# Designing a minibinder against a Bacteroidota HMA domain-containing protein

The target is an HMA domain-containing protein from Bacteroidota.

Target sequence: MKNFELMRTILLAMSILFLSANLRAEKTTISFETNAICGMCIDRIEEACYALQGVKNVDVDLEDKTVSVTFNDAKTSEEAIKMAVADAGYVAGNFAPNPISQESLPGCCGGKQGEKSGCSASEGKN

Starting minibinder: QPFFDKNSDYGYFYLKAEIDGETEELRGQARAEGDTLNLYIFYQDKDGVSRVYTADVDRKNATKDAIAKAFKDVSGIDAEVTFVNLQ

Computed backbone of the complex, before any changes:
Amino acid sequence: MKNFELMRTILLAMSILFLSANLRAEKTTISFETNAICGMCIDRIEEACYALQGVKNVDVDLEDKTVSVTFNDAKTSEEAIKMAVADAGYVAGNFAPNPISQESLPGCCGGKQGEKSGCSASEGKN
Amino acid sequence: QPFFDKNSDYGYFYLKAEIDGETEELRGQARAEGDTLNLYIFYQDKDGVSRVYTADVDRKNATKDAIAKAFKDVSGIDAEVTFVNLQ
């Protein structure tokens, strides 16, 4: 007839629930410059970012040449995300592109593919 | 002889290390800031957590061994620099 629900599984369960609910609130949003100029660039940058665990959202703005990433900073970091984008062959803020990867990109993404087929930003200019 | 000189602002390198009995290849980038070379070394562990170790070395003494030592000092991981591509 003692109310030892506190002293039993209830107290332990409440502690576990508080820890779980607290998720540490570690969502972080960063933005950094890139050299992306076409939709194919968007797809490749998104693929590079989402390959990291903990990336929640990626937005590539071709007008501003900006990548915005929301992520769980217990799983990844700003530097890891930038390094992944750079390793895909794109500028990522202060990280220059991996030249091996950059060489394999379509021409409109700065690669050696020649004509800018599949990139929407390169039409008809002198 | 340092492999990273004043003509290069940026470089890629890889390290080889034994971690938990497995041979792992880690990716690194170096960025020059004045007389300092800022190192960034990426490692994704078996739980999928991505880590970037940061360290600095003297730009004029940035040998493969100096980079490996700087990495050891911040990570505790014995590694060997196996590849360098300077930009």
């Amino acid at each position: 007839m003692k109310n030892f629900e506190l002293m039993r599984t209830i107290l332990l369960a409440m502690s576990i629930l508080f820890l779980s609910a607290n998720l540490r609130a570690e969502k972080t949003t960063i933005s950094f410059e890139t050299n992306a100029i076409c939709g194919m660039c968007i797809d490749r940058i998104e693929e590079a970012c989402y390959a990291l665990q903990g990336v929640k959202n990626v937005d590539v703005d071709l007008e501003d040449k900006t990548v915005s990433v929301t992520f769980n900073d217990a799983k990844t970091s700003e530097e890891a995300i930038k390094m992944a984008v750079a390793d895909a062959g794109y500028v990522a803020g202060n990280f220059a592109p991996n030249p091996i990867s950059q060489e394999s990109l379509p021409g409109c993404c700065g690669g050696k593919q020649g004509e800018k087929s599949g990139c929407s930003a390169s039409e008809g200019k002198n | 002889q340092p492999f990273f000189d004043k003509n290069s602002d940026y470089g890629y390198f890889y390290l080889k290390a034994e971690i938990d009995g497995e041979t792992e290849e880690l990716r690194g980038q170096a960025r020059a800031e004045g007389d300092t070379l800022n190192l960034y070394i990426f490692y994704q562990d078996k739980d999928g957590v991505s880590r970037v170790y940061t360290a600095d070395v003297d730009r004029k003494n940035a040998t493969k061994d100096a980079i490996a030592k700087a990495f050891k000092d911040v990570s505790g991981i014995d590694a060997e620099v196996t590849f360098v591509n300077l930009q």

All structures and outcomes here are computed, and none has been measured in an experiment.

## 1. What does Tyr40→Met do?

The binder's Tyr40, on strand 3, rests against the target's Met83 and Phe95.

Prediction: binding is reduced relative to the starting design, our baseline. The variant has no reliable placement on the target. A flexible methionine probably supports these hydrophobic neighbours less well than a flat, rigid ring.

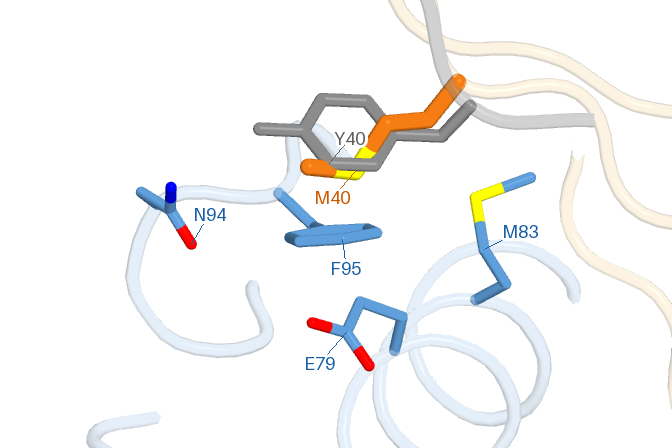
Tyr40→Met near target Glu79, Met83, Asn94 and Phe95, with the old side chain gray, the new one orange and target residues blue. These views use one predicted model apiece and draw its polar contacts as dashes; the discussion ignores those that don't recur across predictions.

## 2. How does Gln87→Arg fare?

Gln87, the binder's C-terminal residue, lies against target Pro99.

Prediction: binding is essentially unchanged, so Gln87 stays. Arginine makes the same contact, which suggests that either long side chain will serve and the charge adds little.

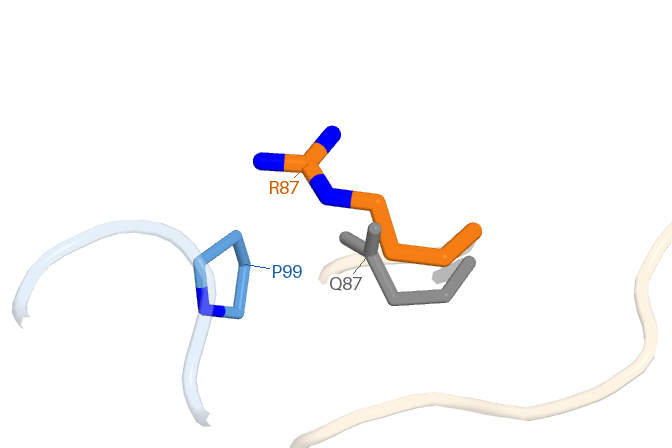
Gln87→Arg beside target Pro99.

## 3. What follows from Tyr12→Val?

On binder strand 1, Tyr12 hydrogen-bonds to the backbone of target Ala96 and lies along Pro97 and Asn98.

Prediction: this substitution reduces binding. Valine only grazes Asn98 and Pro99, and the binder's Tyr40 loses touch with target Met83. The short side chain cannot hydrogen-bond and seems to lack the reach to cover this target loop.

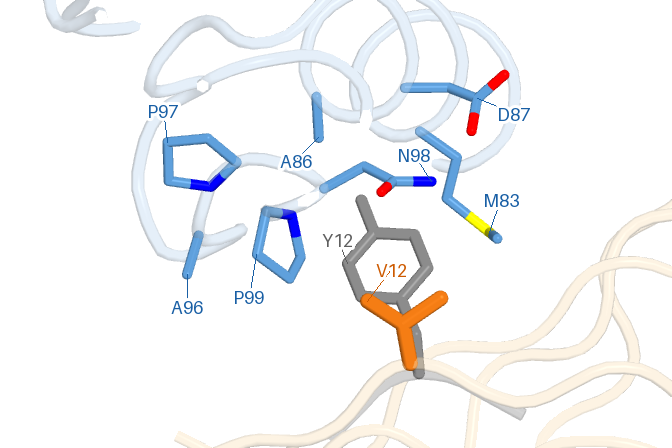
Tyr12→Val with target Met83, Asp87 and the Ala96–Pro99 stretch.

## 4. What about Tyr12→Gln/Gln29→Ala/Val49→Ile?

Binder Tyr12 holds the target's Ala96–Asn98 stretch, Gln29 on strand 2 touches target Met83 and Phe95, and Val49 on strand 4 meets target Lys75.

Prediction: binding is greatly reduced, and no dependable complex emerges. Removing a ring and trimming Gln29 plausibly strips away useful surface, though the effects of the three substitutions cannot be separated.

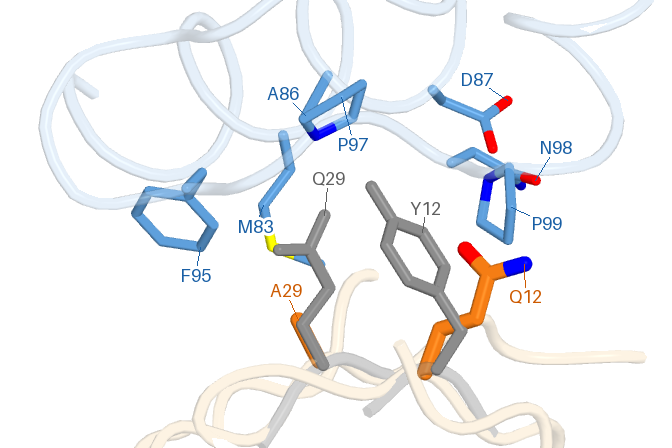
Tyr12→Gln and Gln29→Ala, laid onto the baseline pose near target Met83, Phe95, Pro97 and Asn98.

## 5. How does Tyr10→Leu/Gln29→Thr/Asp47→Gln compare?

The binder's Tyr10, on strand 1, covers target Ala96, while Gln29 meets Met83 and Phe95. Asp47, in a binder loop, only brushes target Gln53 and Lys75.

Prediction: a large reduction in binding, with the binder's position left uncertain. As in step 4, Gln29 is shortened, which makes it a suspect without isolating it.

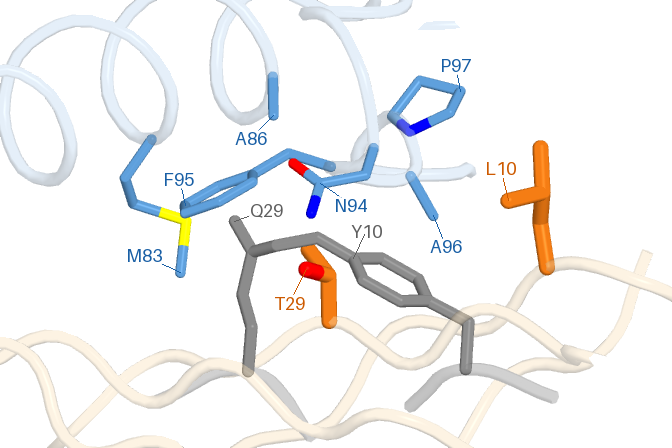
Gln29→Thr and Tyr10→Leu near target Met83, Asn94, Phe95 and Ala96.

## 6. What does Arg27→Tyr do?

Arg27, on binder strand 2, forms a salt bridge with target Asp87.

Prediction: binding is improved, and this design becomes the baseline. Tyrosine lies against both Asp87 and Met83 on the target helix. An exposed salt bridge competes with water and often contributes little, so covering the hydrophobic methionine with a ring is likely the better trade.

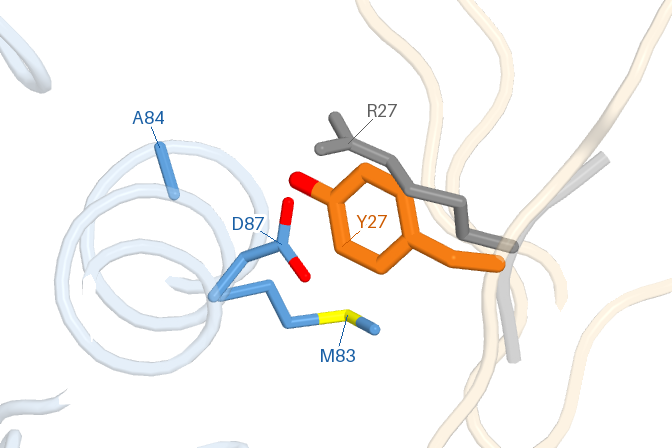
Arg27→Tyr beside target Met83, Ala84 and Asp87.

## 7. What comes of Tyr14→Thr/Tyr27→Thr/Phe42→Val?

In the new baseline, binder Tyr14 on strand 1 hydrogen-bonds to target Asn98, and Tyr27 covers Met83 and Asp87. Binder Phe42, on strand 3, sits against target Leu52, Ala80 and Met83.

Prediction: binding is sharply reduced. Thr14 makes no lasting contact, Thr27 hardly reaches its partners, and Val42 keeps only Met83. That methionine gains binder Gln29 but loses binder Val52. Together, the smaller side chains probably leave the interface underfilled.

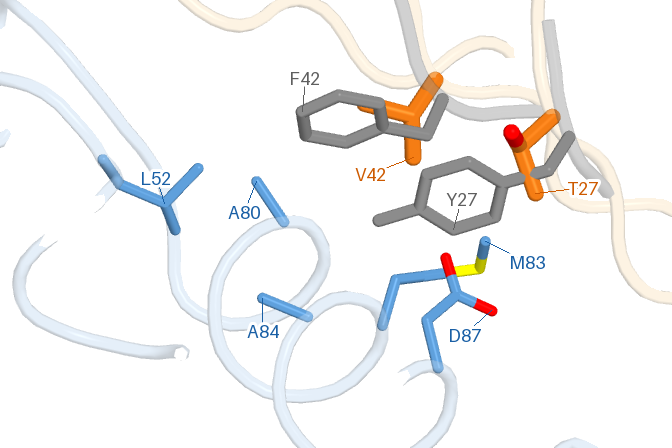
Phe42→Val and Tyr27→Thr facing target Leu52, Ala80, Met83 and Asp87.

## 8. How does Tyr10→Leu/Gly48→Tyr/Ser50→Trp fare?

Binder Tyr10 touches target Ala96. On strand 4, Gly48 skims target Gln53 and Lys75, while Ser50 contacts Thr76 and forms a backbone-to-backbone hydrogen bond with Lys75.

Prediction: the combination greatly reduces binding. The binder shifts, and although Leu10 keeps Ala96, Tyr48 finds no steady partner and Trp50 moves to target Ala51 and Leu52. The backbone bond disappears, as does Val49's contact with Lys75.

Binder Tyr14 and Tyr27 gain contacts along the target's Ala96–Ile100 stretch, while Tyr12 and Gln87 lose some. Bulky rings may prevent strand 4 from approaching closely, but no substitution is tested alone.

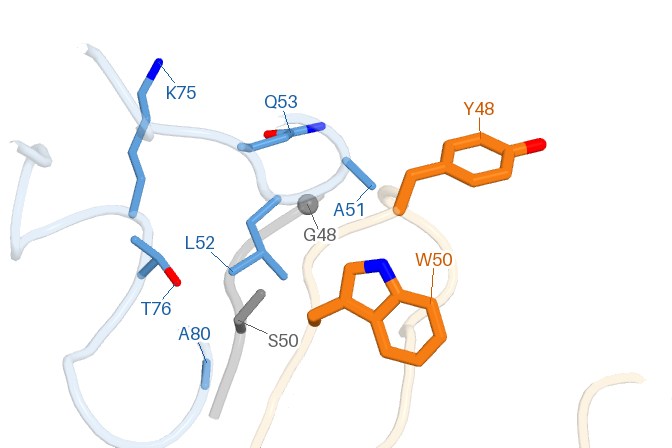
Ser50→Trp and Gly48→Tyr near target Ala51, Leu52, Gln53, Lys75 and Thr76.

## 9. What happens with Gln29→Phe?

In this baseline, binder Gln29 leans on target Phe95 and hydrogen-bonds to the backbone of Ala96.

Prediction: binding is strongly reduced. Phenylalanine still meets Phe95 but cannot make the hydrogen bond. Binder Tyr40 picks up target Glu79, yet Tyr14 loses its bond to Asn98, and Val49 and Ser50 lose their hold on Lys75. The ring appears to disturb the fit well beyond its own site.

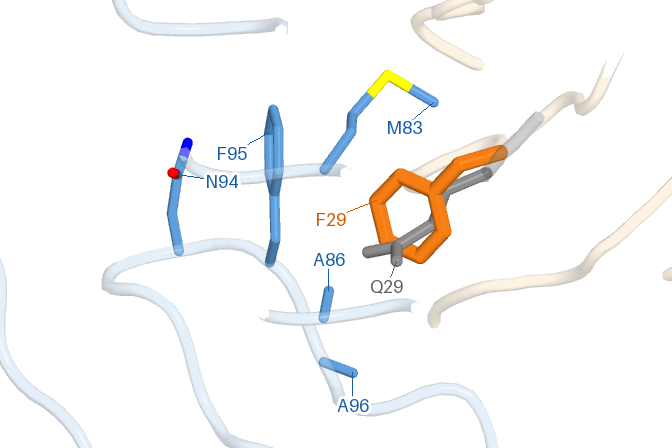
Gln29→Phe beside target Met83, Phe95 and Ala96.

## 10. What does Tyr43→Arg do?

Tyr43, on binder strand 3, has no persistent contact with the target.

Prediction: binding is improved, and Arg43 joins Tyr27 in the baseline. Arginine makes no steady contact either, so the interface does not explain the gain. An effect on the binder's own fold or surface charge is possible.

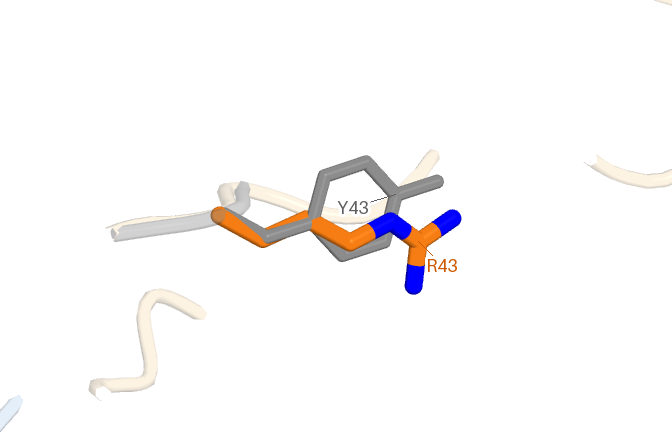
Tyr43→Arg, with no target residue close enough to be drawn.

## 11. How does Gln29→Val compare?

Binder Gln29 still contacts target Phe95 and bonds to the Ala96 backbone.

Prediction: a steep reduction in binding, with no trustworthy pose. Valine is small where phenylalanine is large, but neither has an amide, which points to a need for glutamine's polar tip and slender reach.

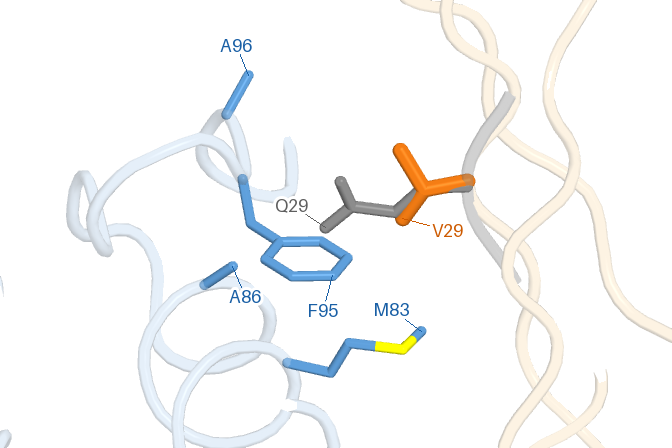
Gln29→Val, laid onto the baseline pose near target Met83, Phe95 and Ala96.

## 12. What about Gln29→Ile/Arg31→Met/Ala66→Val?

On binder strand 2, Gln29 bonds to the backbone of target Ala96 and touches Phe95, and Arg31 bonds to the backbone of Asn94. Ala66, in the binder's helix, has no regular target partner.

Prediction: binding is greatly reduced, and the complex is poorly defined. Neither new strand 2 side chain can replace those hydrogen bonds. That is a plausible cause, although each substitution's share is unknown.

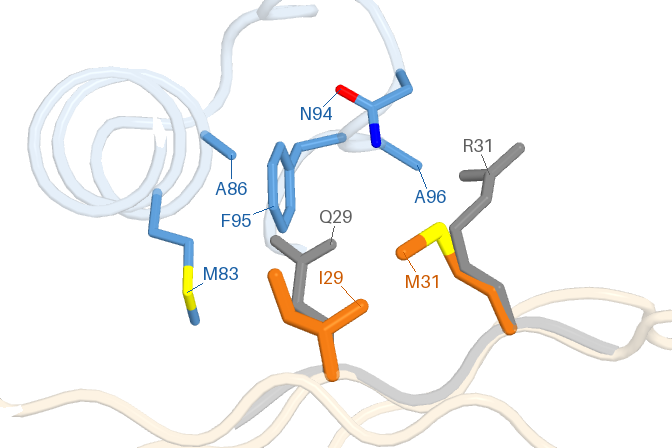
Gln29→Ile and Arg31→Met, laid onto the baseline pose near target Asn94, Phe95 and Ala96.

## 13. What comes of Gly11→Ala/Thr23→Ile/Lys64→Glu?

These binder residues sit on strand 1, strand 2 and the helix, respectively, and none makes steady contact with the target.

Prediction: binding is improved, and all three substitutions enter the baseline. The new side chains also stay off the target, but the binder's tail rearranges. Its Val84 now meets target Pro99 and Ile100, and Leu86 meets Pro99, replacing contacts from Phe83 and Gln87.

Alanine is less flexible than glycine and isoleucine suits strands, so a firmer sheet might contribute. No single substitution can be credited.

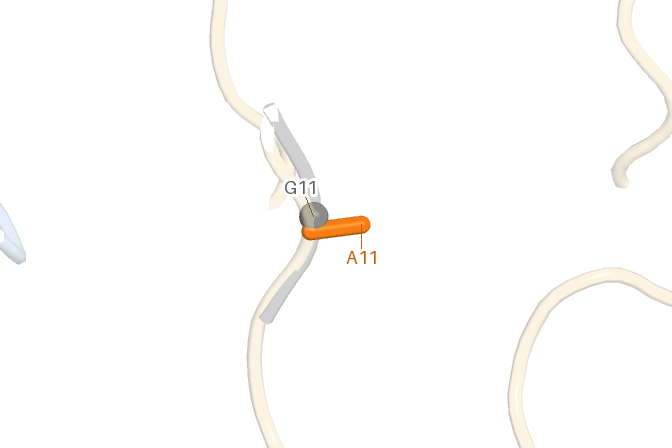
Gly11→Ala, with no target residue near enough to be shown.

## 14. How does Lys6→Pro/Gln29→Ile/Lys69→Ala fare?

Neither Lys6, in a binder loop, nor Lys69, in its helix, engages the target consistently. Gln29 retains its contacts with target Phe95 and Ala96.

Prediction: binding is heavily reduced, with no convincing placement. Only Gln29→Ile removes a direct contact, making it the likeliest cause, though the others could affect the fold.

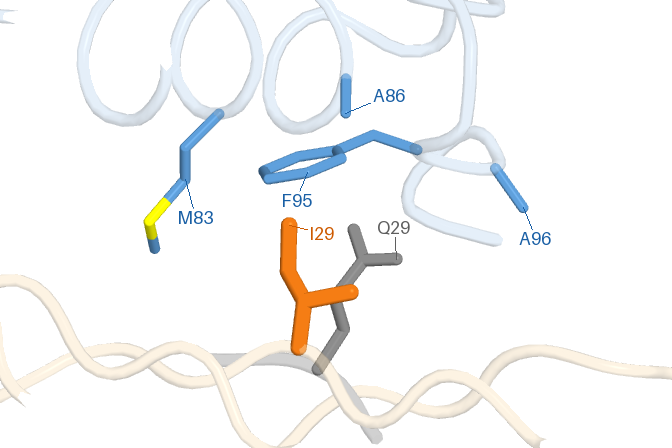
Gln29→Ile near target Met83, Ala86, Phe95 and Ala96.

## 15. What does Gln29→Ile do alone?

Here the only side chain replaced is the binder glutamine that touches target Phe95 and bonds to Ala96.

Prediction: binding is greatly reduced, and the pose is again unresolved. This substitution is therefore enough to produce a loss like those in steps 12 and 14. As with valine and phenylalanine, hydrophobic surface seems unable to stand in for the amide.

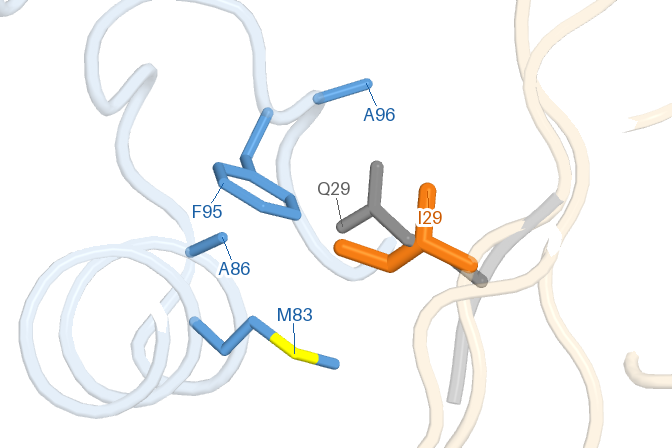
Gln29→Ile, laid onto the baseline pose beside target Met83, Phe95 and Ala96.

## 16. What follows from Tyr40→Met/Gln44→Lys/Val52→Ala?

Binder Tyr40 contacts target Met83 and Phe95, and Gln44 on the same strand grazes Ala51 and Gln53. Binder Val52, on strand 4, nestles against target Glu79, Ala80 and Met83.

Prediction: a large reduction in binding. The binder shifts, with Met40 touching Glu79 and Met83 but not Phe95, Lys44 just brushing Ala51, and Ala52 keeping only Ala80.

Binder Tyr27 and Gln29 gain contacts, but Tyr12 leaves target Pro97 and Asn98, and Phe42 leaves Leu52. Thinner packing against the target helix may let the sheet slide. Tyr40→Met is unfavorable alone in step 1, while the other two remain untested separately.

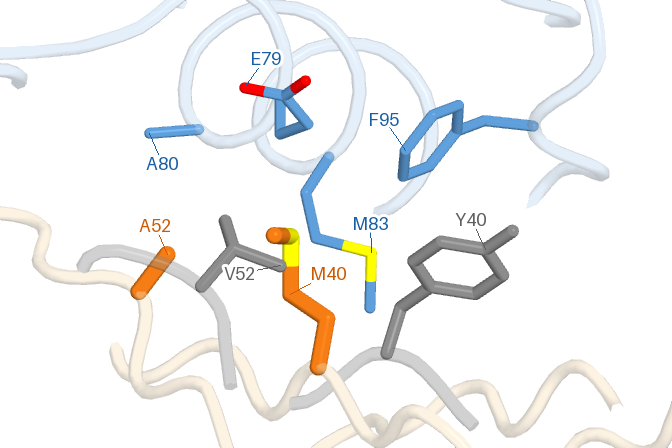
Tyr40→Met and Val52→Ala facing target Glu79, Ala80, Met83 and Phe95.

## 17. How does Phe42→Leu compare?

The binder's Phe42 spans target Leu52, Ala80 and Met83.

Prediction: binding is reduced. Leucine keeps Ala80 and Met83 but misses Leu52, while binder Gln29 gains some packing against target Ala96. The side chain remains hydrophobic, but is apparently too small to span the patch.

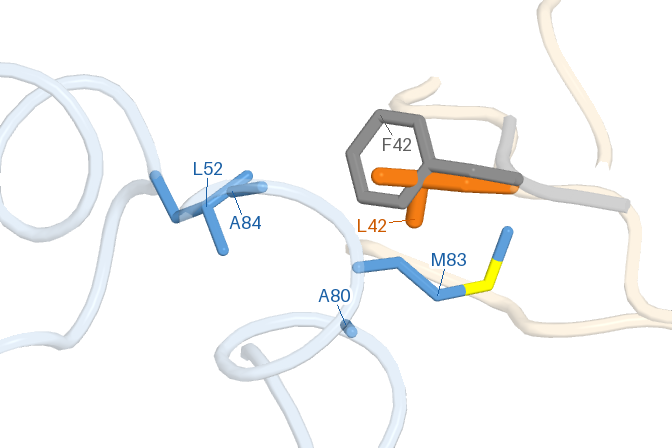
Phe42→Leu beside target Leu52, Ala80, Met83 and Ala84.

## 18. What happens with Thr54→Ile?

Thr54, on binder strand 4, has no sustained contact with the target.

Prediction: binding is greatly reduced, and the binder finds no reliable position. Both residues are beta-branched and suit a strand, and the baseline's contacts offer no explanation for the loss.

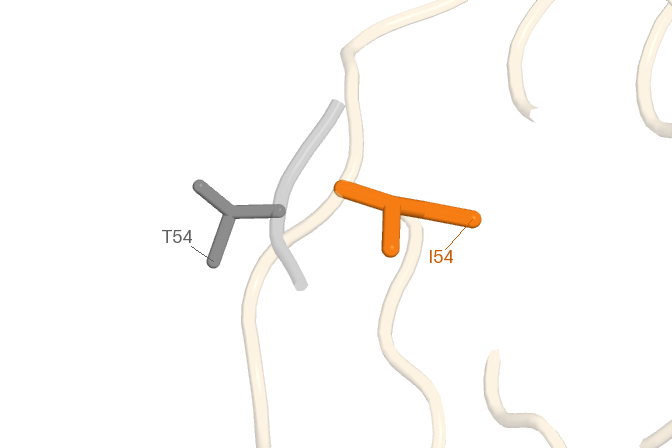
Thr54→Ile, laid onto the baseline pose, with no target residue close enough to be drawn.

## 19. What does Phe42→Gln do?

Binder Phe42 covers the hydrophobic patch formed by target Leu52, Ala80 and Met83.

Prediction: binding is strongly reduced, so the baseline stands. Glutamine touches Ala80 and Met83 but not Leu52. Binder Tyr12 gains contacts with target Ala96 and Pro97, and Phe83 regains Ile100, while Val84 and Leu86 let go of the target.

Like leucine, glutamine falls short of Leu52. It also puts a polar group against a nonpolar surface, which may explain the larger loss.

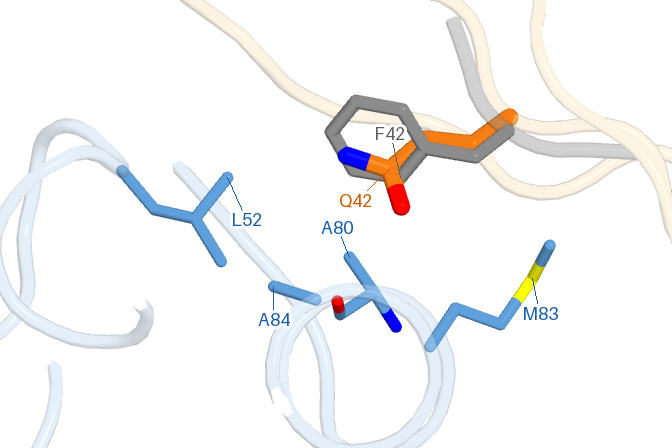
Phe42→Gln beside target Leu52, Ala80, Met83 and Ala84.

## What does this target want from a binder?

The best design comes from step 13 and carries Gly11→Ala/Thr23→Ile/Arg27→Tyr/Tyr43→Arg/Lys64→Glu. Its predicted binding is greatly improved over the start, and its interface is modelled with confidence.

Final minibinder: QPFFDKNSDYAYFYLKAEIDGEIEELYGQARAEGDTLNLYIFRQDKDGVSRVYTADVDRKNATEDAIAKAFKDVSGIDAEVTFVNLQ

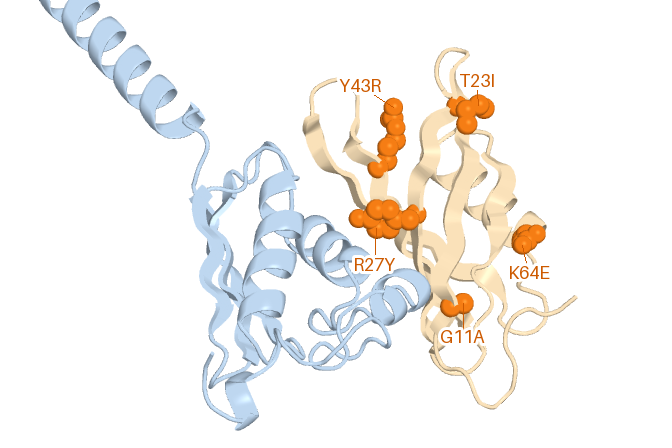
The whole final complex, with the target pale blue, the binder pale orange and the side chains that differ from the start as orange spheres.

The predictions favor broad, mostly aromatic coverage of the target helix around Met83, supplied by binder Tyr27, Tyr40, Phe42 and Val52. Tyrosine is preferred over a salt-bridging arginine at position 27 and over methionine at 40. At 42, phenylalanine is the only residue tried that also reaches target Leu52.

Along the target's Asn94–Ile100 stretch, they favor rings combined with hydrogen bonding. Binder Tyr10 and Tyr12 cover Ala96 through Pro99, Tyr14 bonds to Asn98, and Arg31 bonds to the Asn94 backbone. Gln29, which bonds to the Ala96 backbone, has the strongest support, since every variant that replaces it has far weaker predicted binding.

At the edges, the favored design keeps binder Asp47, Val49 and Ser50 close to target Lys75, with hydrogen bonds through the backbone, and lays hydrophobic Val84 and Leu86 against target Pro99.

The predictions argue against hydrophobic replacements for Gln29, shrinking the interface rings, a polar residue at 42 and, less certainly, bulk at 48 and 50. Positions outside the interface also deserve care: Arg43 and the combination of Ala11, Ile23 and Glu64 are favored, whereas Ile54 is strongly disfavored.